The target was a DUF732 domain-containing protein from Mycobacterium.

Target sequence: MFRTLTLTSGLAVAGVCLAAPASPDHAGYLARLDRNHVSYVSQPDAVHWGASACDELRNGADVPAVVSTLKNNGGFTTRDAGAIIGAATSELCPDQHQTAMQWAYGQTAS

Starting binder: SEEKRQKIANEQEFILAVYIAYANKEIKKEKKKGPGNKEARKIIKILRAIKKNLKEKIAFLEQ

Predicted structure:
Amino acid sequence: MFRTLTLTSGLAVAGVCLAAPASPDHAGYLARLDRNHVSYVSQPDAVHWGASACDELRNGADVPAVVSTLKNNGGFTTRDAGAIIGAATSELCPDQHQTAMQWAYGQTAS
Amino acid sequence: SEEKRQKIANEQEFILAVYIAYANKEIKKEKKKGPGNKEARKIIKILRAIKKNLKEKIAFLEQ
Repeated sequence: MFRTLTLTSGLAVAGVCLAAPASPDHAGYLARLDRNHVSYVSQPDAVHWGASACDELRNGADVPAVVSTLKNNGGFTTRDAGAIIGAATSELCPDQHQTAMQWAYGQTAS
Repeated sequence: SEEKRQKIANEQEFILAVYIAYANKEIKKEKKKGPGNKEARKIIKILRAIKKNLKEKIAFLEQ
């Protein structure tokens, strides 16, 4: 009936779940996505796309270009792409946080 | 200032800022069709109204 062998976590918990603990910034990033109801395939995929957004920003891409990448390559909606960038610059790449905030403020001021 | 910057970093306000940027991009695209294009002027008027509503939502969130 219930398989204690598969123990849901027997494989993943006892032997395999010795993987490095999730970074606090990954957890915070995912919590922000969940709070904003972002649809993602899996937590590792969501983290990948957040890190990808960070890399693009560090390379000088503007926010609209990053949105396009998230939509075209990651399959996200415009709304979810915005949420990913906001969450990523808050939790994954704080070095880009001020740049993202300045961009966002510029949109609201014009 | 500090409070406003933190609020703009909020995901909801960031999402709205992205939509405003999209509206600006579409306005620029429509303007390239020339000042004599009646349909483009109509679309621009709609996009400006949408921008105004988005900015009002951000202002409401900042209360």

All structures and binding outcomes here were predicted by computation, and none was measured.

The first design carried K4W and A17Q, and scoring it predicted far poorer binding than for the starting binder, which remained the baseline. On the binder's first helix, K4 had made no lasting contact, while A17 had rested against target A104 and Q107. The edited binder could not be placed reliably on the target. Glutamine may have crowded a spot suited to alanine's methyl group, but its effect could not be separated from the tryptophan's.

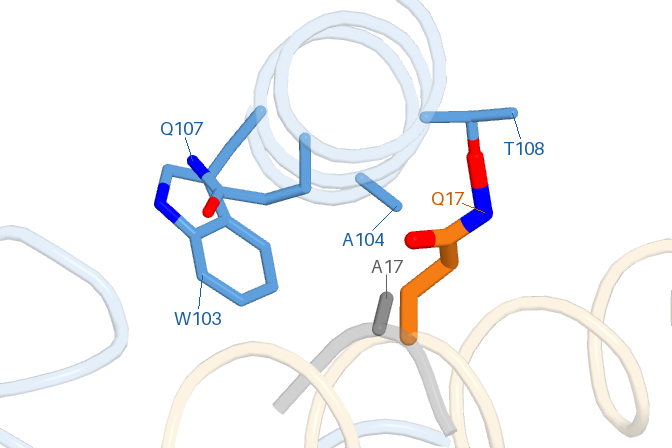
A17Q beside target W103, A104, Q107 and T108, with the old side chain in gray, the new one in orange and target residues in blue. Dashes in these pictures mark polar contacts in a single prediction; the text counts only contacts that most of the models share.

In terms of predicted binding, E11L with F14H made the binder inferior to the baseline. Binder E11 had formed a salt bridge with target R32, and binder F14 had filled a largely nonpolar hollow that included target V63, I85, G86 and W103. The binder now sat differently, with L11 against target V67, T78 and W103, and H14 against target R79. Losing the charge pair while making a buried ring more polar probably undermined the original arrangement.

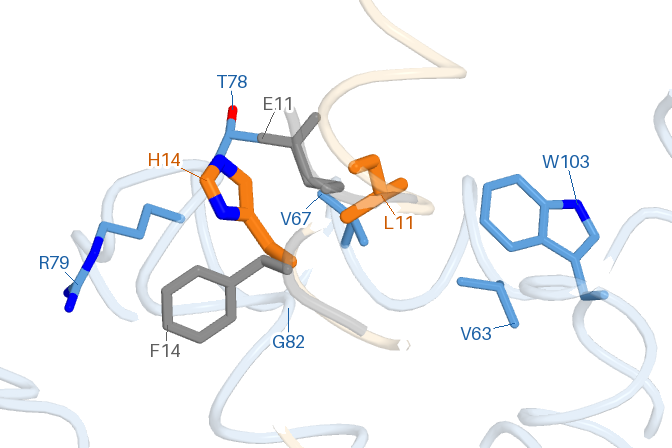
E11L and F14H with target V67, T78, R79 and W103, the old binder overlaid on the new pose.

Under A17H and Y22I, modelled affinity fell steeply, and no dependable binding mode emerged. Binder Y22 had lain against target V67 and T78, which the shorter, branched isoleucine may have struggled to reach. Histidine also put a ring where only a methyl had faced target A104 and Q107. Either edit could have been responsible.

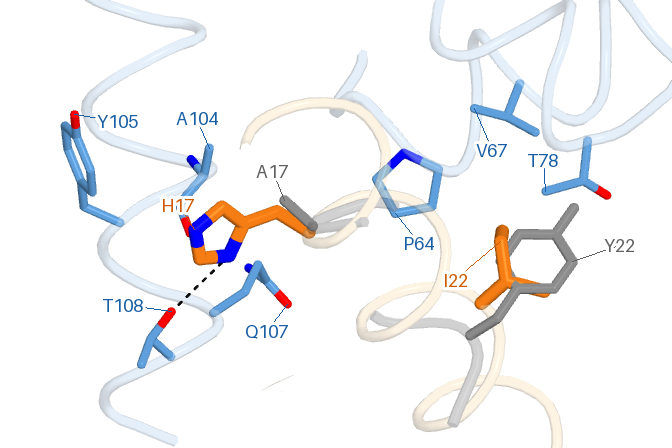
A17H and Y22I near target V67, T78, A104 and Q107.

Scoring A9V with V18A suggested much weaker predicted binding. Binder A9 had no consistent partner on the target, whereas V18 had nestled against target V67 and W103. With no trustworthy complex to inspect, the likelier explanation was that trimming the valine removed useful hydrophobic packing, though neither edit was tried alone.

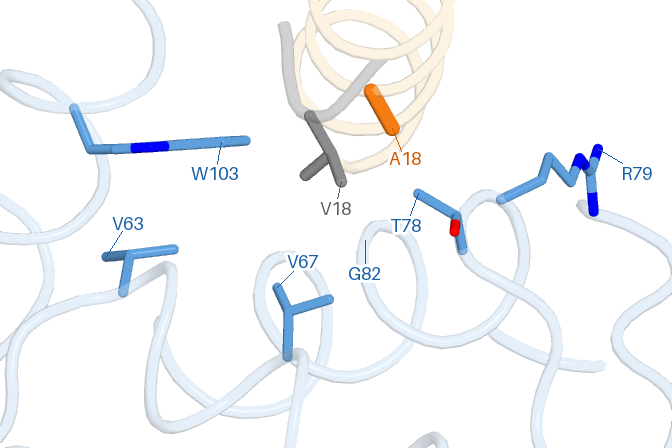
V18A among target V63, V67, T78 and W103.

E11W with Y22L was expected to leave the binder far inferior to the baseline, and its position on the target became uncertain. Tryptophan could not replace the salt bridge from binder E11 to target R32, and it brought considerable bulk close to target G86 and A87. Leucine, meanwhile, gave up the aromatic ring that had covered target V67 and T78.

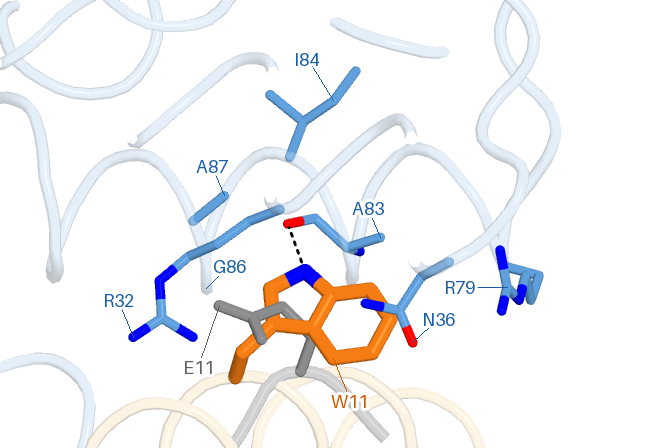
E11W beside target R32, N36, G86 and A87.

With E11S and N24I, computed affinity went down sharply, and the binder found no convincing placement. Binder N24 had only grazed target Q107 and S110, so it seemed to have little to lose. Suspicion fell more on binder position 11, where serine was short and had no charge to offer target R32.

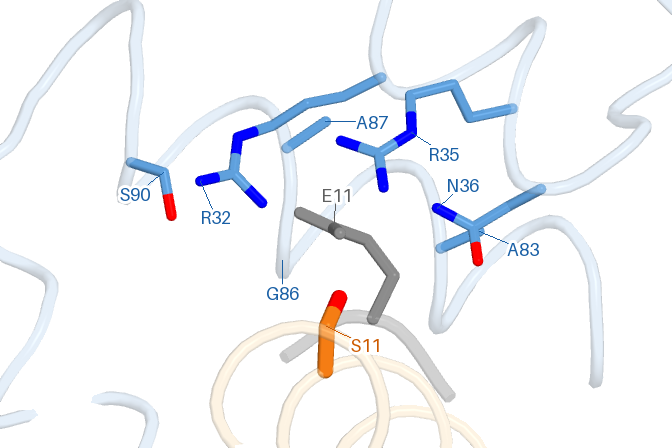
E11S near target R32, N36, G86 and S90.

The next design paired A17Q with Y22D, and scoring predicted poorer binding. Binder Q17 fitted against target W103, A104 and Q107, so glutamine there did not by itself rule out a complex. Binder D22 formed a salt bridge with target K71 and still met T78, but lost V67. Elsewhere, binder V18 gained target G82, while binder E11 came away from target N36, G86 and A87. The new charge pair apparently did not make up for the altered packing.

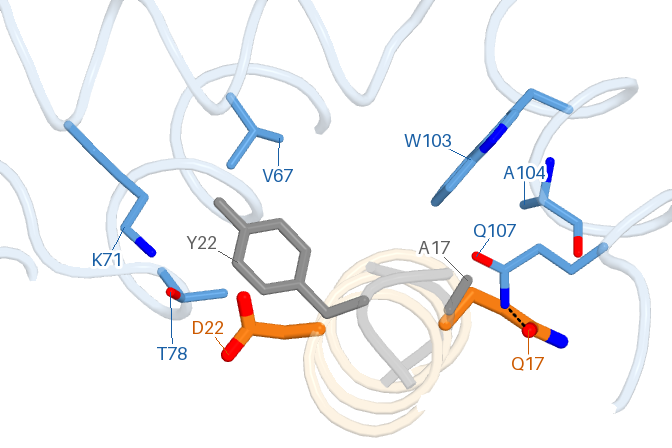
A17Q and Y22D with target V67, K71, T78, W103, A104 and Q107.

For modelled binding, Y19L with E62R made the binder superior to the baseline, and both edits were carried forward. Binder Y19 had leaned on target T78 and R79, and leucine kept only R79. On the binder's second helix, R62 just brushed target T108, where the glutamate had made no regular contact. Binder V18 gained target G82, and binder E11 lost target N36, G86 and A87, but the same shifts had accompanied the previous design's decline. The contacts did not clearly explain the gain.

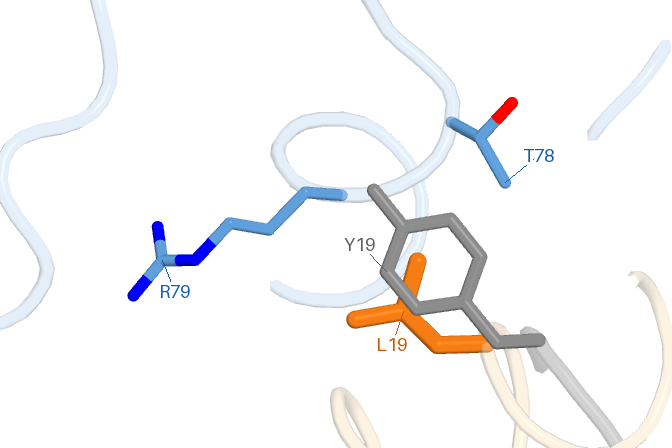
Y19L next to target T78 and R79.

Under A9L and A17S, predicted affinity dropped below that of the new baseline. Binder A9 had by now come to touch target M101, a contact that leucine did not keep. Binder S17 stayed against target A104 and Q107 and added a hydrogen bond to the A104 backbone. That bond may not have repaid the cost of taking a hydroxyl out of water, or the lost methionine contact may have mattered more.

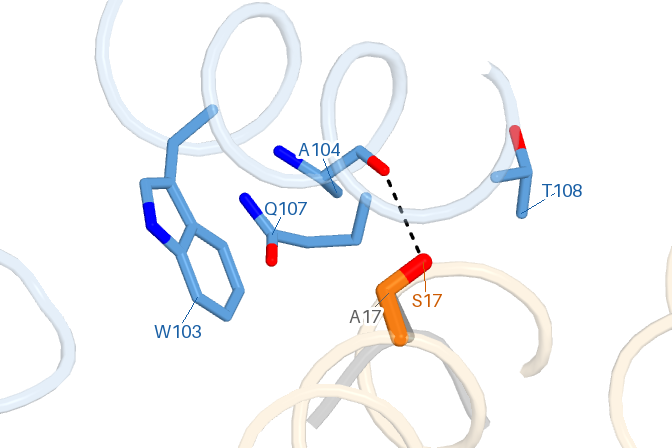
A17S facing target W103, A104, Q107 and T108.

Scoring I15Y with V18T pointed to far poorer predicted binding, with no reliable complex. In the baseline, binder I15 had packed against target N36, R79 and A83, and binder V18 against target G82 and W103. Tyrosine may have been too large for the first site. Threonine has nearly the shape of valine, but would have brought a polar group into the mostly nonpolar second site.

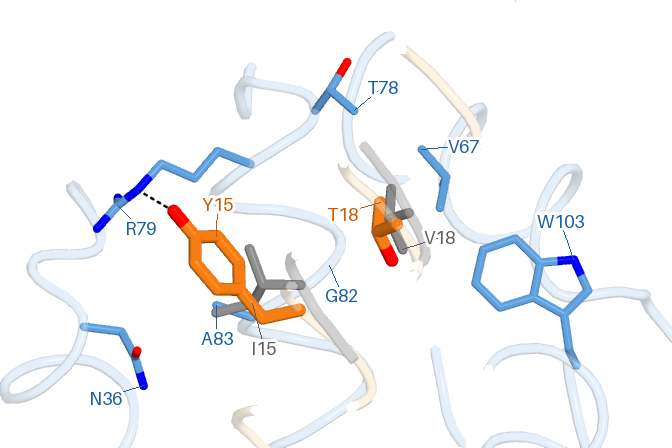
I15Y and V18T among target N36, R79, G82, A83 and W103.

F14H with I15V left the binder much inferior to the baseline in computed binding, and without a well-defined position. Histidine again brought polarity to the hollow around target I85 and W103, while valine shortened the side chain that had reached target N36, R79 and A83. Weakening neighbouring hydrophobic anchors together plausibly cost the helix its hold.

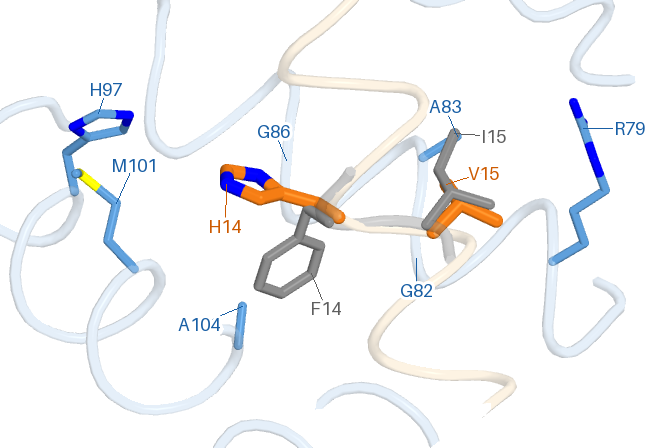
F14H and I15V, superimposed on the earlier design's pose, with target R79, G82, A83, G86 and M101.

Under K4E and F14I, modelled affinity rose greatly, and this design became the baseline. Binder K4 had not engaged the target, but E4 formed salt bridges with target R32 and R35. Binder I14 kept target I85 and G86 and picked up M101, while giving up the phenylalanine's contacts with V63, G82, A100, W103 and A104. Binder I8, N10 and E11 also gained packing against target R35, H97 and G86, respectively. Complementary charge and a smaller nonpolar anchor may together have let this end of the helix settle closer.

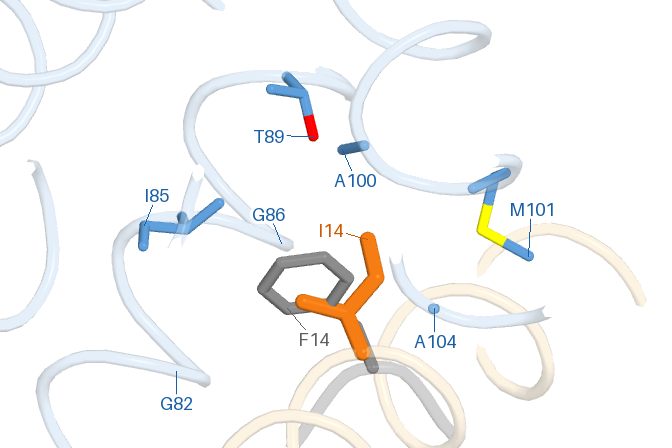
F14I with target G82, I85, G86, M101 and A104.

Scoring E4K with K7A predicted much poorer binding. Restoring lysine at binder position 4 removed the salt bridges to target R32 and R35. Binder K7 had lain against target R32 despite their like charges, and alanine scarcely reached it. Binder I8 lost target R35, and binder E11 exchanged its contacts with target G86 and S90 for a hydrogen bond to N36. Any relief from repulsion was evidently outweighed, which supported a role for E4 without isolating it.

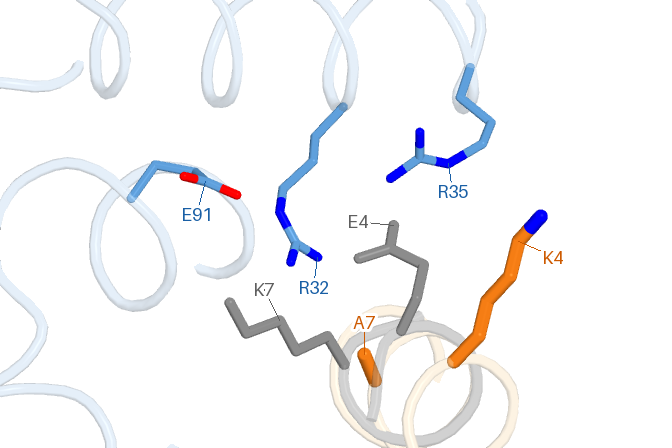
E4K and K7A near target R32, R35 and E91.

In terms of expected binding, I8R with A17K made the binder far inferior to the baseline. Binder I8 had offered target R35 a neutral surface, whereas R8 placed a positive charge near both R32 and R35, probably repelling them. Binder K17 kept the alanine's partners and hydrogen-bonded to the backbone of target A104 and Q107. Binder Y22 also gained a hydrogen bond to target S68, but binder I14 lost target I85 and G86, hinting that the helix was less well seated.

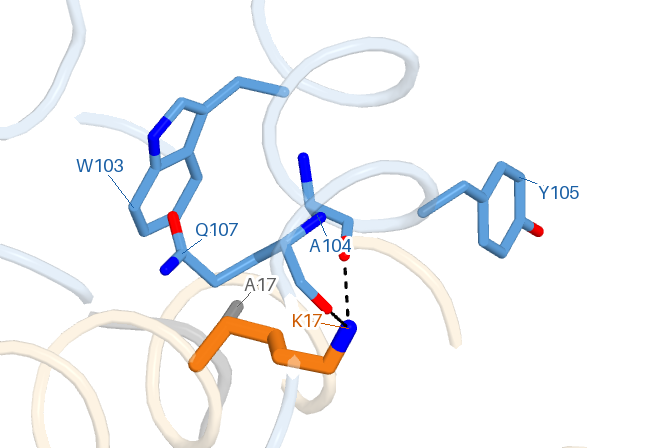
A17K alongside target W103, A104, Y105 and Q107.

With N10D and E13I, predicted affinity went up, and both edits joined the baseline. Binder D10 retained the asparagine's packing against target H97 and M101 and added a hydrogen bond to H97. Binder E13 had touched target M101, and isoleucine extended that contact to Y105. A carboxylate is a good acceptor for histidine, and a nonpolar side chain suits methionine and an aromatic ring, so either edit could have helped.

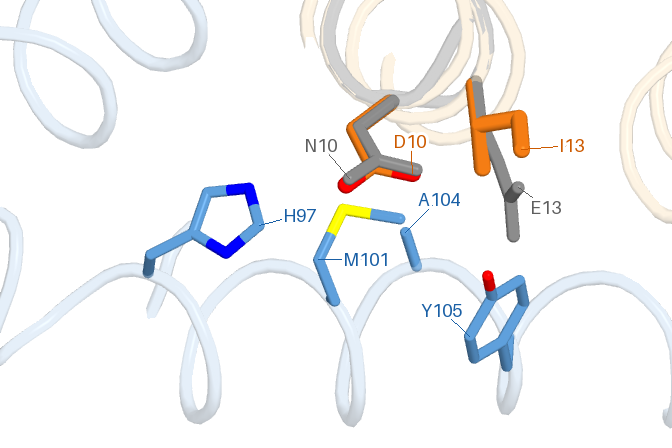
N10D and E13I with target H97, M101, A104 and Y105.

Scoring Q12S with N24K suggested essentially unchanged predicted binding, and the baseline was kept. Serine lost the hydrogen bond from binder Q12 to target N36. Binder K24 bonded to target S110, as the asparagine had, and also to the side chain and backbone of Q107. The loss and gain may have cancelled, or these polar contacts may have contributed little.

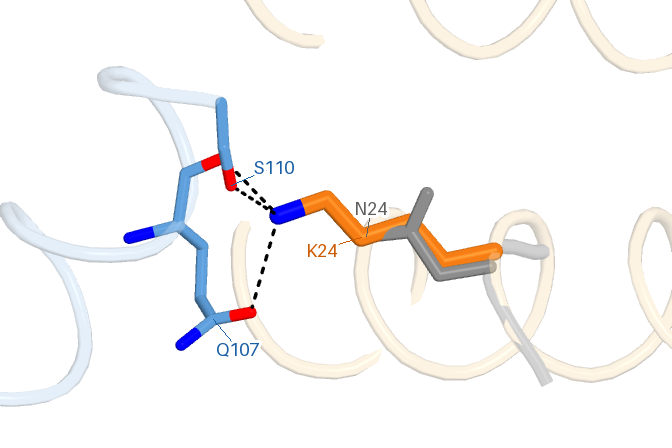
N24K beside target Q107 and S110.

E11Q with A17M made the binder inferior to the baseline in modelled binding. Binder Q11 hydrogen-bonded to target R32 and the G86 backbone, but lacked the glutamate's salt bridge and its bond to target S90. Binder M17 added target T108 to the alanine's contacts, while binder I14, I20 and N24 lost their links to target I85, Q107 and S110, respectively. The missing charge and the extra bulk were both plausible causes.

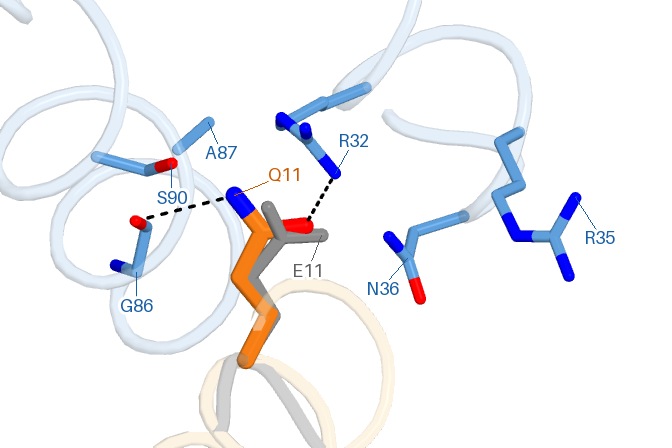
E11Q among target R32, N36, G86 and S90.

The best design overall carried K4E, N10D, E13I, F14I, Y19L and E62R. It had a confidently modelled interface and was predicted to bind far better than the starting binder.

Final binder: SEEERQKIADEQIIILAVLIAYANKEIKKEKKKGPGNKEARKIIKILRAIKKNLKEKIAFLRQ

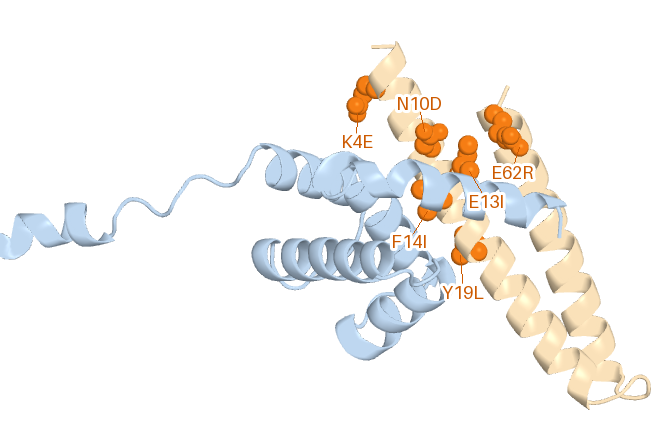
The whole final complex, with the target in pale blue, the binder in pale orange and side chains that differ from the start as orange spheres.

The predictions favored a binder whose first helix carried most of the interface, with K55, I58 and R62 on the second helix meeting target Y105, T108 and S110. Because edits always came in pairs, preferences at single positions were inferences. Near target R32 and R35, the favored pattern was glutamate at binder positions 4 and 11, with neutral I8 between them. Binder D10 supplied an acceptor for target H97, and binder I13 a nonpolar surface for target M101 and Y105.

Further along the helix, the predictions favored medium-sized aliphatic side chains: I14 against target I85, G86 and M101, I15 against target G82 and A83, V18 against target V67 and W103, and L19 against target R79. Binder position 17 fared best as alanine, close to target A104 and Q107, and position 22 as tyrosine, beside target T78. The binder changes to avoid were positive charge at 4 or 8, loss of the acid at 11, polar side chains at 14 or 18, trimming at 18, loss of the ring at 22, and anything larger than alanine at 17, even when it added hydrogen bonds.